# Side-chain swaps in a minibinder for a PrcB C-terminal domain

The target is a PrcB C-terminal domain-containing protein from Planctomycetota.

Target sequence: MLVGAVAIVGCQLDKPGPTTLPADAEELPILWQTSGTYSRLTKAVRLVIRDAGTLAQVPLCEVPVNFETEMVLLAGLGPTPRSDCGIIIQQAWKKNGRIWVLERQVYPGSQMSSGLRPASPWTVVVVPRSDLDVEGYSSSPPRGLLLPGSPPH

Starting binder sequence: GPEEYTAEEAAYVGYLVFYDGMEYASKRIKKGANTEEIIKIAFEFLEKLNEIFDAVEDGTPEEIKEAEEEAEEAGEEFMEKLKEFVKKNQ

This is the structural model for those sequences.
Amino acid sequence: MLVGAVAIVGCQLDKPGPTTLPADAEELPILWQTSGTYSRLTKAVRLVIRDAGTLAQVPLCEVPVNFETEMVLLAGLGPTPRSDCGIIIQQAWKKNGRIWVLERQVYPGSQMSSGLRPASPWTVVVVPRSDLDVEGYSSSPPRGLLLPGSPPH
Amino acid sequence: GPEEYTAEEAAYVGYLVFYDGMEYASKRIKKGANTEEIIKIAFEFLEKLNEIFDAVEDGTPEEIKEAEEEAEEAGEEFMEKLKEFVKKNQ
């Protein structure tokens, strides 16, 4: 049995998710996405960002966003013991008065020491603006989210 | 500096131990070593840090100091396990 966030196994595969949009859902197109391996993020985080002030608090990358018509979804895994862990956002849609996000997370089960390097993977997407709640995403960055200084490595 | 940490400062120190420990191990483990055990050690420590500091995010100075002590003990265990793993795999 796994204890906590899968810390016991050390080997994780992508979780299966929906392969298509639900029939009665309105897709939110992903207008732009980038991802990175290294960051100053100290914990797992899921943010919906609707203004430049909030975006400036989590400076992972330059984001080509117009907050008049768009907003940002940000997902981070937090610290990982392997640099080949990762996360992307595959789809988002409106349904039942909420926004739902399909993520793909990779926690490789590789036994090779070549990937054993600390990292903090993340992804950032731009989608059309909406004031609906985004399931699992917060509008406020948690305290202590970023290490001071440069990412490790 | 001050005799007490803020919750943020205590958490930051814990994550530095994680990064320093993993860098220590990654530089010393022989090529091709099985890393399943060290990955388990790493995630157990990260989970423990998260549990400790989520519990005291808005804690009193006394609660934060207790969390710092708990995290320090967890960090010592983490480093012990890393050193033992490295000894077996260098």

Nothing here is measured in the lab: every structure and every effect on binding is a computational prediction.

## Design 1: K40Y

Q: Where does the binder's K40Y variant land relative to the template, meaning the best design so far?

A: Below it, in the prediction. K40, in the binder's second helix, has no lasting contact with the target. With tyrosine there, the binder cannot be placed reliably, so the contacts leave the loss unexplained. The starting sequence remains the template.

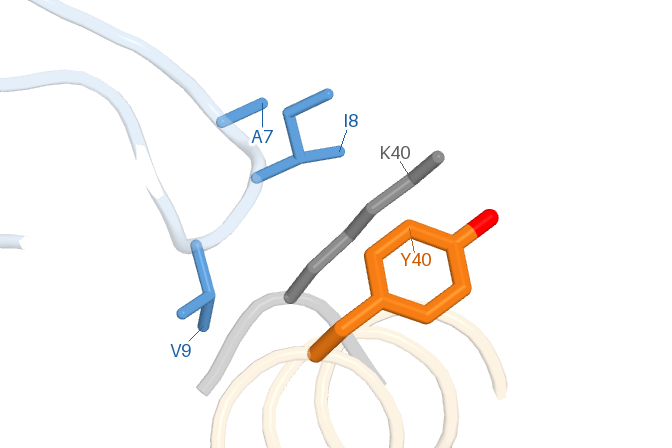
K40Y near target A7, I8 and V9, with the old side chain in gray, the new one in orange and the target's residues in blue. Each close-up shows one of several predicted models, with close polar atoms joined by dashes; the text goes by what most predictions agree on, which may be fewer bonds.

## Design 2: I39V

Q: Would you expect I39V to help this binder engage the target?

A: Yes, it is predicted to help a great deal. Both isoleucine and valine at this second-helix position rest against target P81 and R82, so the changes appear elsewhere. Binder F18 reaches target P118, binder T35 meets target L116, and binder A33 forms a backbone hydrogen bond with target S113. Binder N34 loses touch with target Q111.

Valine keeps isoleucine's branched, nonpolar character with one carbon fewer, which may let the surrounding surfaces settle closer together. I39V enters the template.

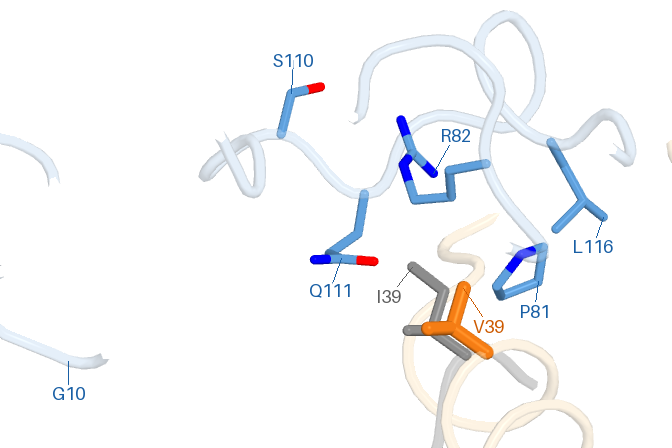
I39V with target P81, R82, S110, Q111 and L116.

## Design 3: Y19S, K31E and E57M

Q: True or false: compared with the template, Y19S, K31E and E57M together change binding very little.

A: False; predicted binding deteriorates. In the binder's first helix, Y19 lies against target P118, which the short serine only grazes. Binder loop position 31 just brushes target S113 as either lysine or glutamate. At binder loop position 57, methionine makes fuller contact with target R143 than glutamate does, but has no negative charge to complement it. No single swap can be blamed, and none is kept.

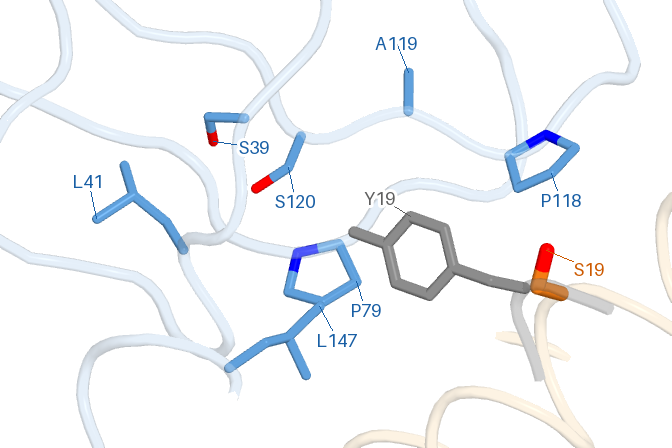
Y19S with target P79, P118, A119 and L147.

## Design 4: F43Y

Q: Say we engineer F43Y into the binder. Gain, loss, or no real change in binding?

A: A predicted gain. F43, in the second helix, touches target P81 and Y107; tyrosine keeps only P81. Farther along that helix, binder N50 now hydrogen-bonds to the backbone of target T42 and leans on target K43, while binder F53 meets target G144. Binder E8 leaves G144, and binder A33 and T35 lose backbone hydrogen bonds to target S113 and Q111.

An aromatic face suits a proline ring, and both side chains offer one. The added hydroxyl shows no bond to the target, so the benefit may come indirectly from how the helix sits. F43Y joins I39V in the template.

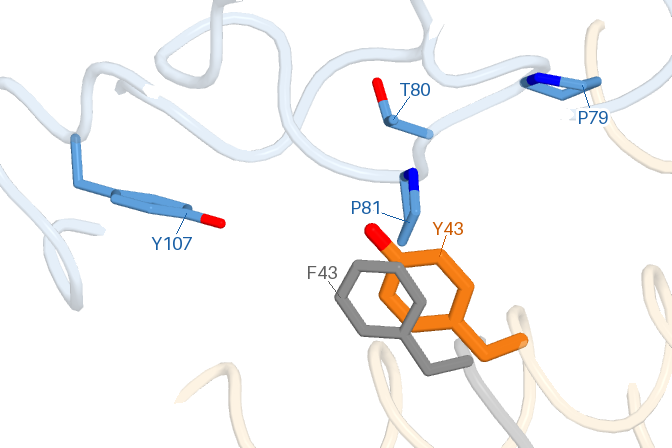
F43Y with target P79, T80, P81 and Y107.

## Design 5: A33Y, V39Q and N50D

Q: In your view, is the variant with A33Y, V39Q and N50D a gain or a loss for binding?

A: Seemingly a large loss, with no dependable bound arrangement predicted. In the template, binder loop residue A33 skims target Q111 and S113, V39 sits against target P81 and R82, and N50 bonds to the backbone of target T42.

Tyrosine adds bulk to the loop, glutamine brings a polar group to a nonpolar contact, and aspartate lacks asparagine's hydrogen-bond donor. Any of these could contribute. The template stands.

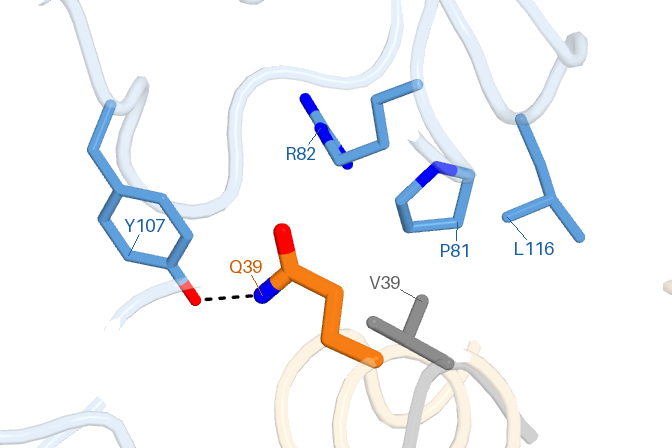
V39Q with target P81, R82, Y107 and L116.

## Design 6: S26F

Q: Where does the S26F variant land relative to the template?

A: Far below it, by prediction. S26, in the binder's first helix, touches target R117, and the much larger phenylalanine finds no further partner. Binder E8 gains target R143 and G144, and binder Y43 gains target Y107. However, binder Y15 parts from target L147, binder F18 parts from target P118, and binder N50 loses its bond to target T42.

In this arrangement, the ring may disturb the fit without burying enough surface to compensate. The template keeps its serine.

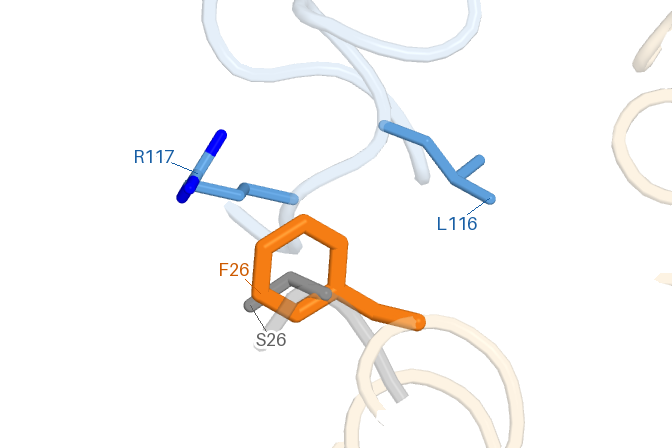
S26F with target L116 and R117.

## Design 7: A25L, Y43H and N50D

Q: Would you expect A25L, Y43H and N50D to help this binder engage the target?

A: No, they are predicted to hinder it severely, leaving the binder's placement uncertain. Leucine enlarges first-helix residue A25, which has only a glancing contact with target L116. Histidine replaces Y43 with a smaller, more polar ring at target P81. N50D again removes the donor next to target T42.

N50D is shared with design 5, which makes it a suspect, but it is never tested alone. All three swaps are dropped.

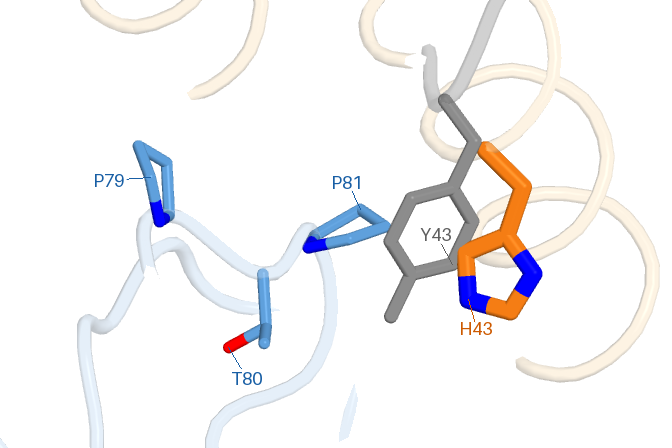
Y43H with target P79, T80 and P81, the variant overlaid on the template's pose.

## Design 8: Y19E

Q: True or false: compared with the template, Y19E changes binding very little.

A: True, according to the prediction. Glutamate makes only faint contact with target P118, where the binder's tyrosine lies snugly, and binder I38 loses target L116. Since trading a ring for a charge costs so little, the contact at position 19 seems dispensable. This also cautions against pinning design 3's loss on Y19S. The template retains Y19.

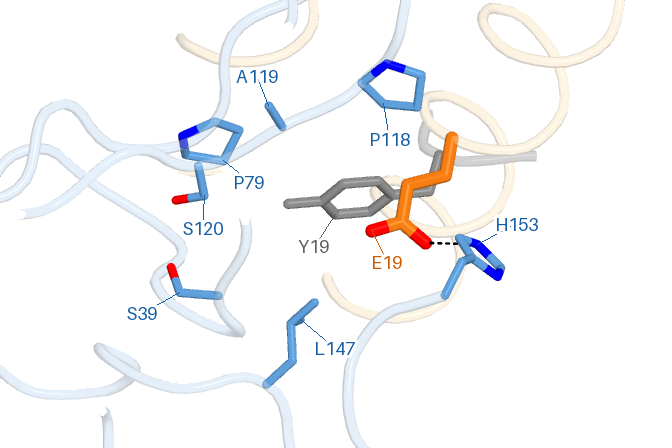
Y19E with target P79, P118, A119 and L147.

## Design 9: V39W, N50Y and F53Q

Q: Say we engineer V39W, N50Y and F53Q into the binder. Gain, loss, or no real change?

A: A heavy predicted loss, and the model settles on no convincing complex. All three positions lie in the second helix. Tryptophan demands far more room than V39 beside target P81 and R82. Tyrosine replaces N50's compact amide at target T42 and K43, and glutamine removes F53's ring from target G144.

Crowding at position 39 would fit the earlier gain from shrinking it, though this combination cannot establish that. The template is unchanged.

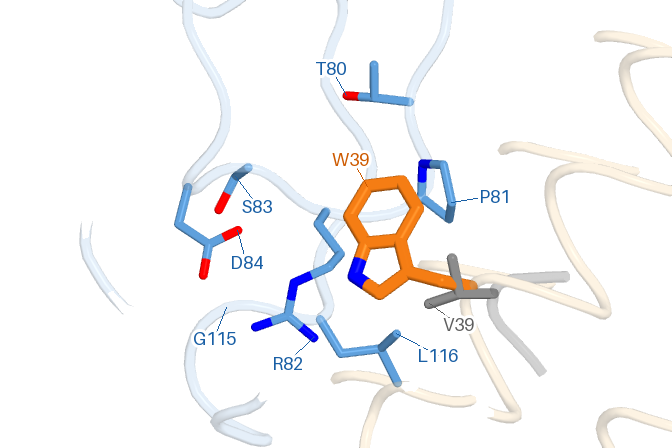
V39W with target T80, P81, R82 and L116, the variant superimposed on the template's pose.

## Design 10: Y19F

Q: Would you call the Y19F variant a gain or a loss for binding?

A: Seemingly neither; the prediction is a wash. Without the hydroxyl, the binder's ring keeps target P118 and also reaches target P79, A119 and L147. Binder E8 comes against target R143, while binder N50 gives up its bond to target T42.

These nonpolar neighbours suit phenylalanine, yet the wider contact brings no clear benefit. Together with Y19E, this suggests a tolerant position. Y19 stays in the template.

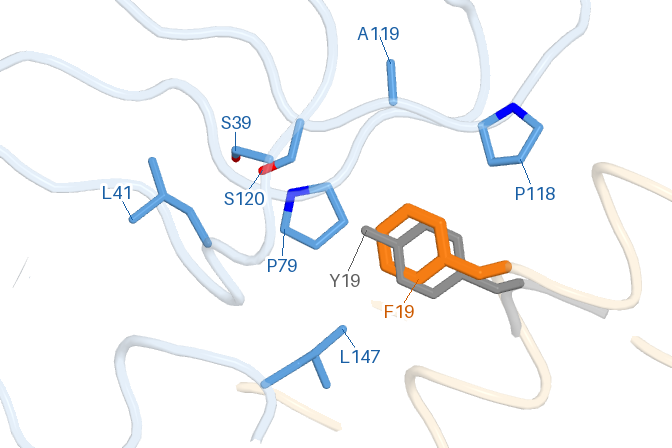
Y19F with target P79, P118, A119 and L147.

## Design 11: S26D

Q: Where does the S26D variant land relative to the template?

A: Well below it, a large predicted drop. Aspartate keeps the binder serine's contact with target R117, adds one with target L116 and hydrogen-bonds to the L116 backbone. Those contacts do not explain the loss. One possibility is that shielding a charge from water is costly here, especially as no salt bridge with R117 appears. The swap is discarded.

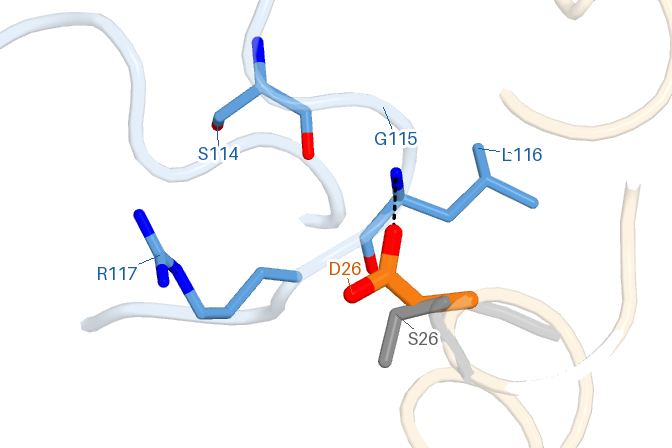
S26D with target S114, G115, L116 and R117.

## Design 12: Y15W

Q: Would you expect Y15W to help this binder engage the target?

A: No, the model expects it to hinder engagement. Y15, in the first helix, touches target T42, P79 and L147 and hydrogen-bonds to the T42 backbone. Tryptophan keeps P79 and L147 but loses T42. Binder N50 also lets go of target T42 and K43, and binder S26 leaves target R117.

Binder E8 gains a backbone hydrogen bond at target G144, and binder D58 a salt bridge with target R143, but these apparently fall short. Tyrosine's narrower, hydroxyl-tipped ring may fit better beside T42, and the template keeps it.

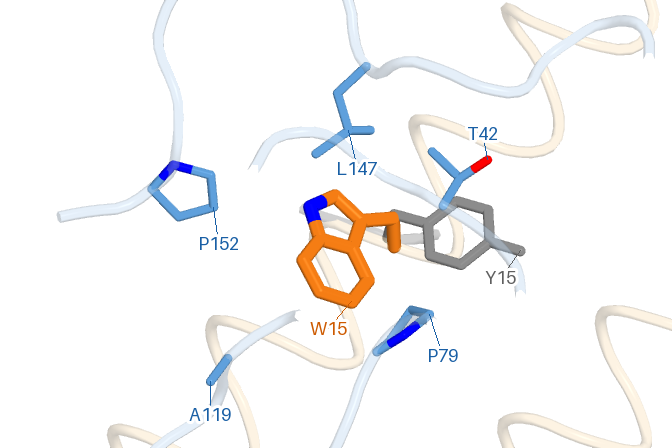
Y15W with target T42, P79 and L147.

## Design 13: E8Q, S26F and L46R

Q: True or false: compared with the template, E8Q, S26F and L46R together change binding very little.

A: False; predicted binding improves. The binder shifts on the target. Its first-helix residue 8 trades a salt bridge with target R143 for contact with target G144. In the second helix, R46 keeps leucine's contact with target P79 and adds hydrogen bonds to the backbone of target L77 and P79. Arginine's long stem and donor-rich tip suit this double role.

Binder F26 now nestles among target P81, R82, M112, L116 and R117, where serine reaches only R117. Binder I29 and G32 engage target M112, and binder Y19 reaches target A119. Binder F18 loses target P118, and binder M22 and T35 lose target L116.

S26F alone is strongly unfavorable in this same template, so its companions presumably allow an arrangement that accommodates the ring. No swap earns individual credit, and all three enter the template.

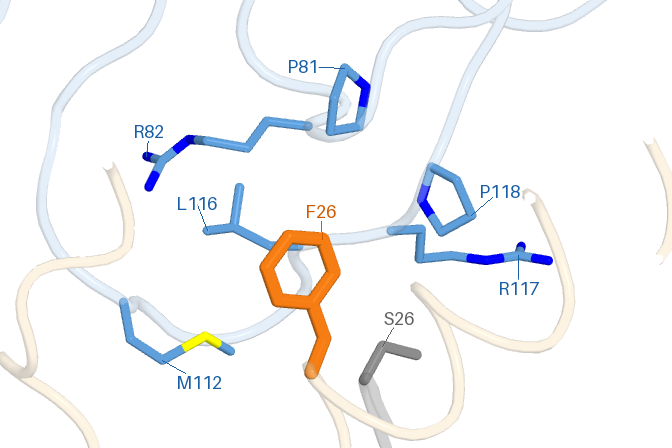
S26F with target P81, R82, M112, L116, R117 and P118.

## Design 14: F26N

Q: Say we engineer F26N into the binder. Gain, loss, or no real change?

A: A steep predicted loss, with no trustworthy binding position. The binder's F26 fills the space among target P81, R82, M112, L116 and R117. Small, polar asparagine probably cannot replace that nonpolar surface. As a lone swap, this shows that the shifted template depends on position 26 in the model. F26 stays.

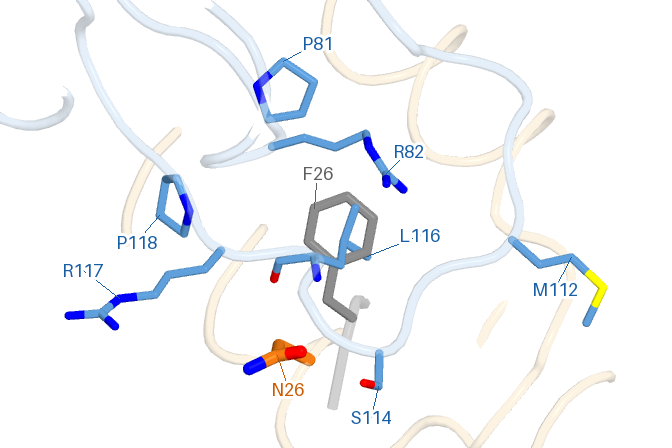
F26N with target P81, R82, M112, L116 and R117.

## Design 15: F26Y, A42M and E57L

Q: Do F26Y, A42M and E57L strike you as a gain or a loss for binding?

A: Seemingly a major loss; the predicted complex is too uncertain to interpret. Tyrosine adds a hydroxyl to the binder's well-surrounded F26 ring. Methionine lengthens second-helix residue A42, which already touches target P81. Leucine removes the charge that binder E57 uses to pair with target R143. Crowding or the missing salt bridge could be responsible, but the effects cannot be separated. The template holds.

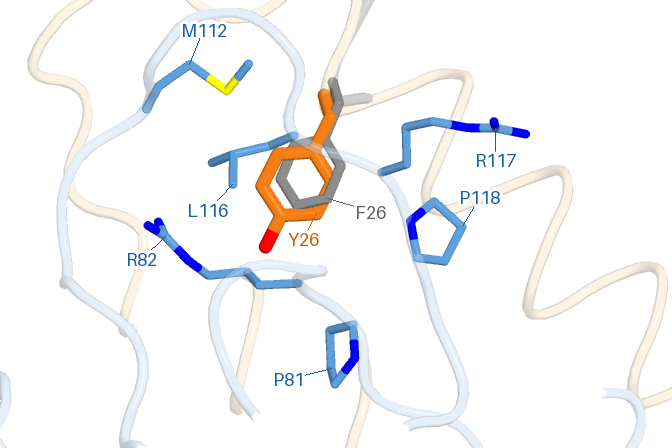
F26Y with target P81, R82, M112, L116 and R117, the variant laid over the template's pose.

## The resulting binder

Design 13 is the best overall, carrying E8Q, S26F, I39V, F43Y and L46R. It is predicted to bind far better than the starting design, and its interface is modelled with confidence.

Final binder sequence: GPEEYTAQEAAYVGYLVFYDGMEYAFKRIKKGANTEEIVKIAYEFREKLNEIFDAVEDGTPEEIKEAEEEAEEAGEEFMEKLKEFVKKNQ

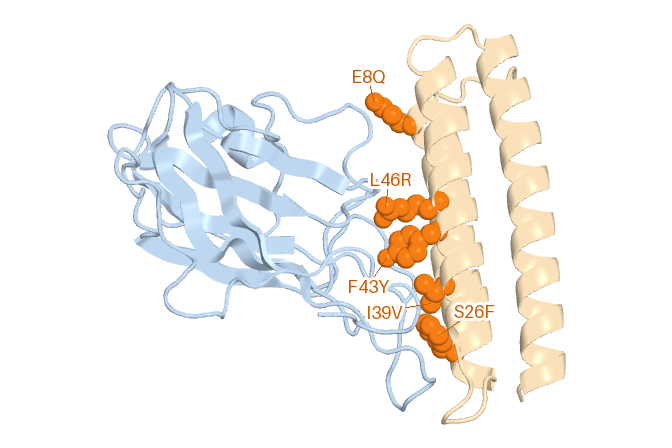
The whole final complex, with the target in pale blue, the binder in pale orange and the side chains that differ from the start as orange spheres.

## What this target wants from a binder

The predictions favor nonpolar and aromatic cover for the target's P79 to R82 loop, supplied by binder F18, M22, F26, V39, A42 and Y43. Valine is strongly preferred to isoleucine at binder position 39, and tyrosine to phenylalanine at 43. At 15, tyrosine fares better than tryptophan against target T42, P79 and L147, although its hydrogen bond is absent from the final model. Position 19 is forgiving, accepting glutamate or phenylalanine in the template tested.

Phenylalanine at binder position 26 is favored in the company of Q8 and R46, with the ring beside target M112 and L116 and the arginine bonding to target backbone. Around this core, binder E23 pairs with target R117, binder D54 with target K43, and binder E57 and D58 with target R143, though none of these salt bridges is tested alone.

The predictions argue against aspartate or asparagine at 26, S26F without its partners, and K40Y. Larger or polar residues at 39, extra bulk at 42, and replacements for N50 or E57 also call for caution, but that evidence comes only from combined swaps.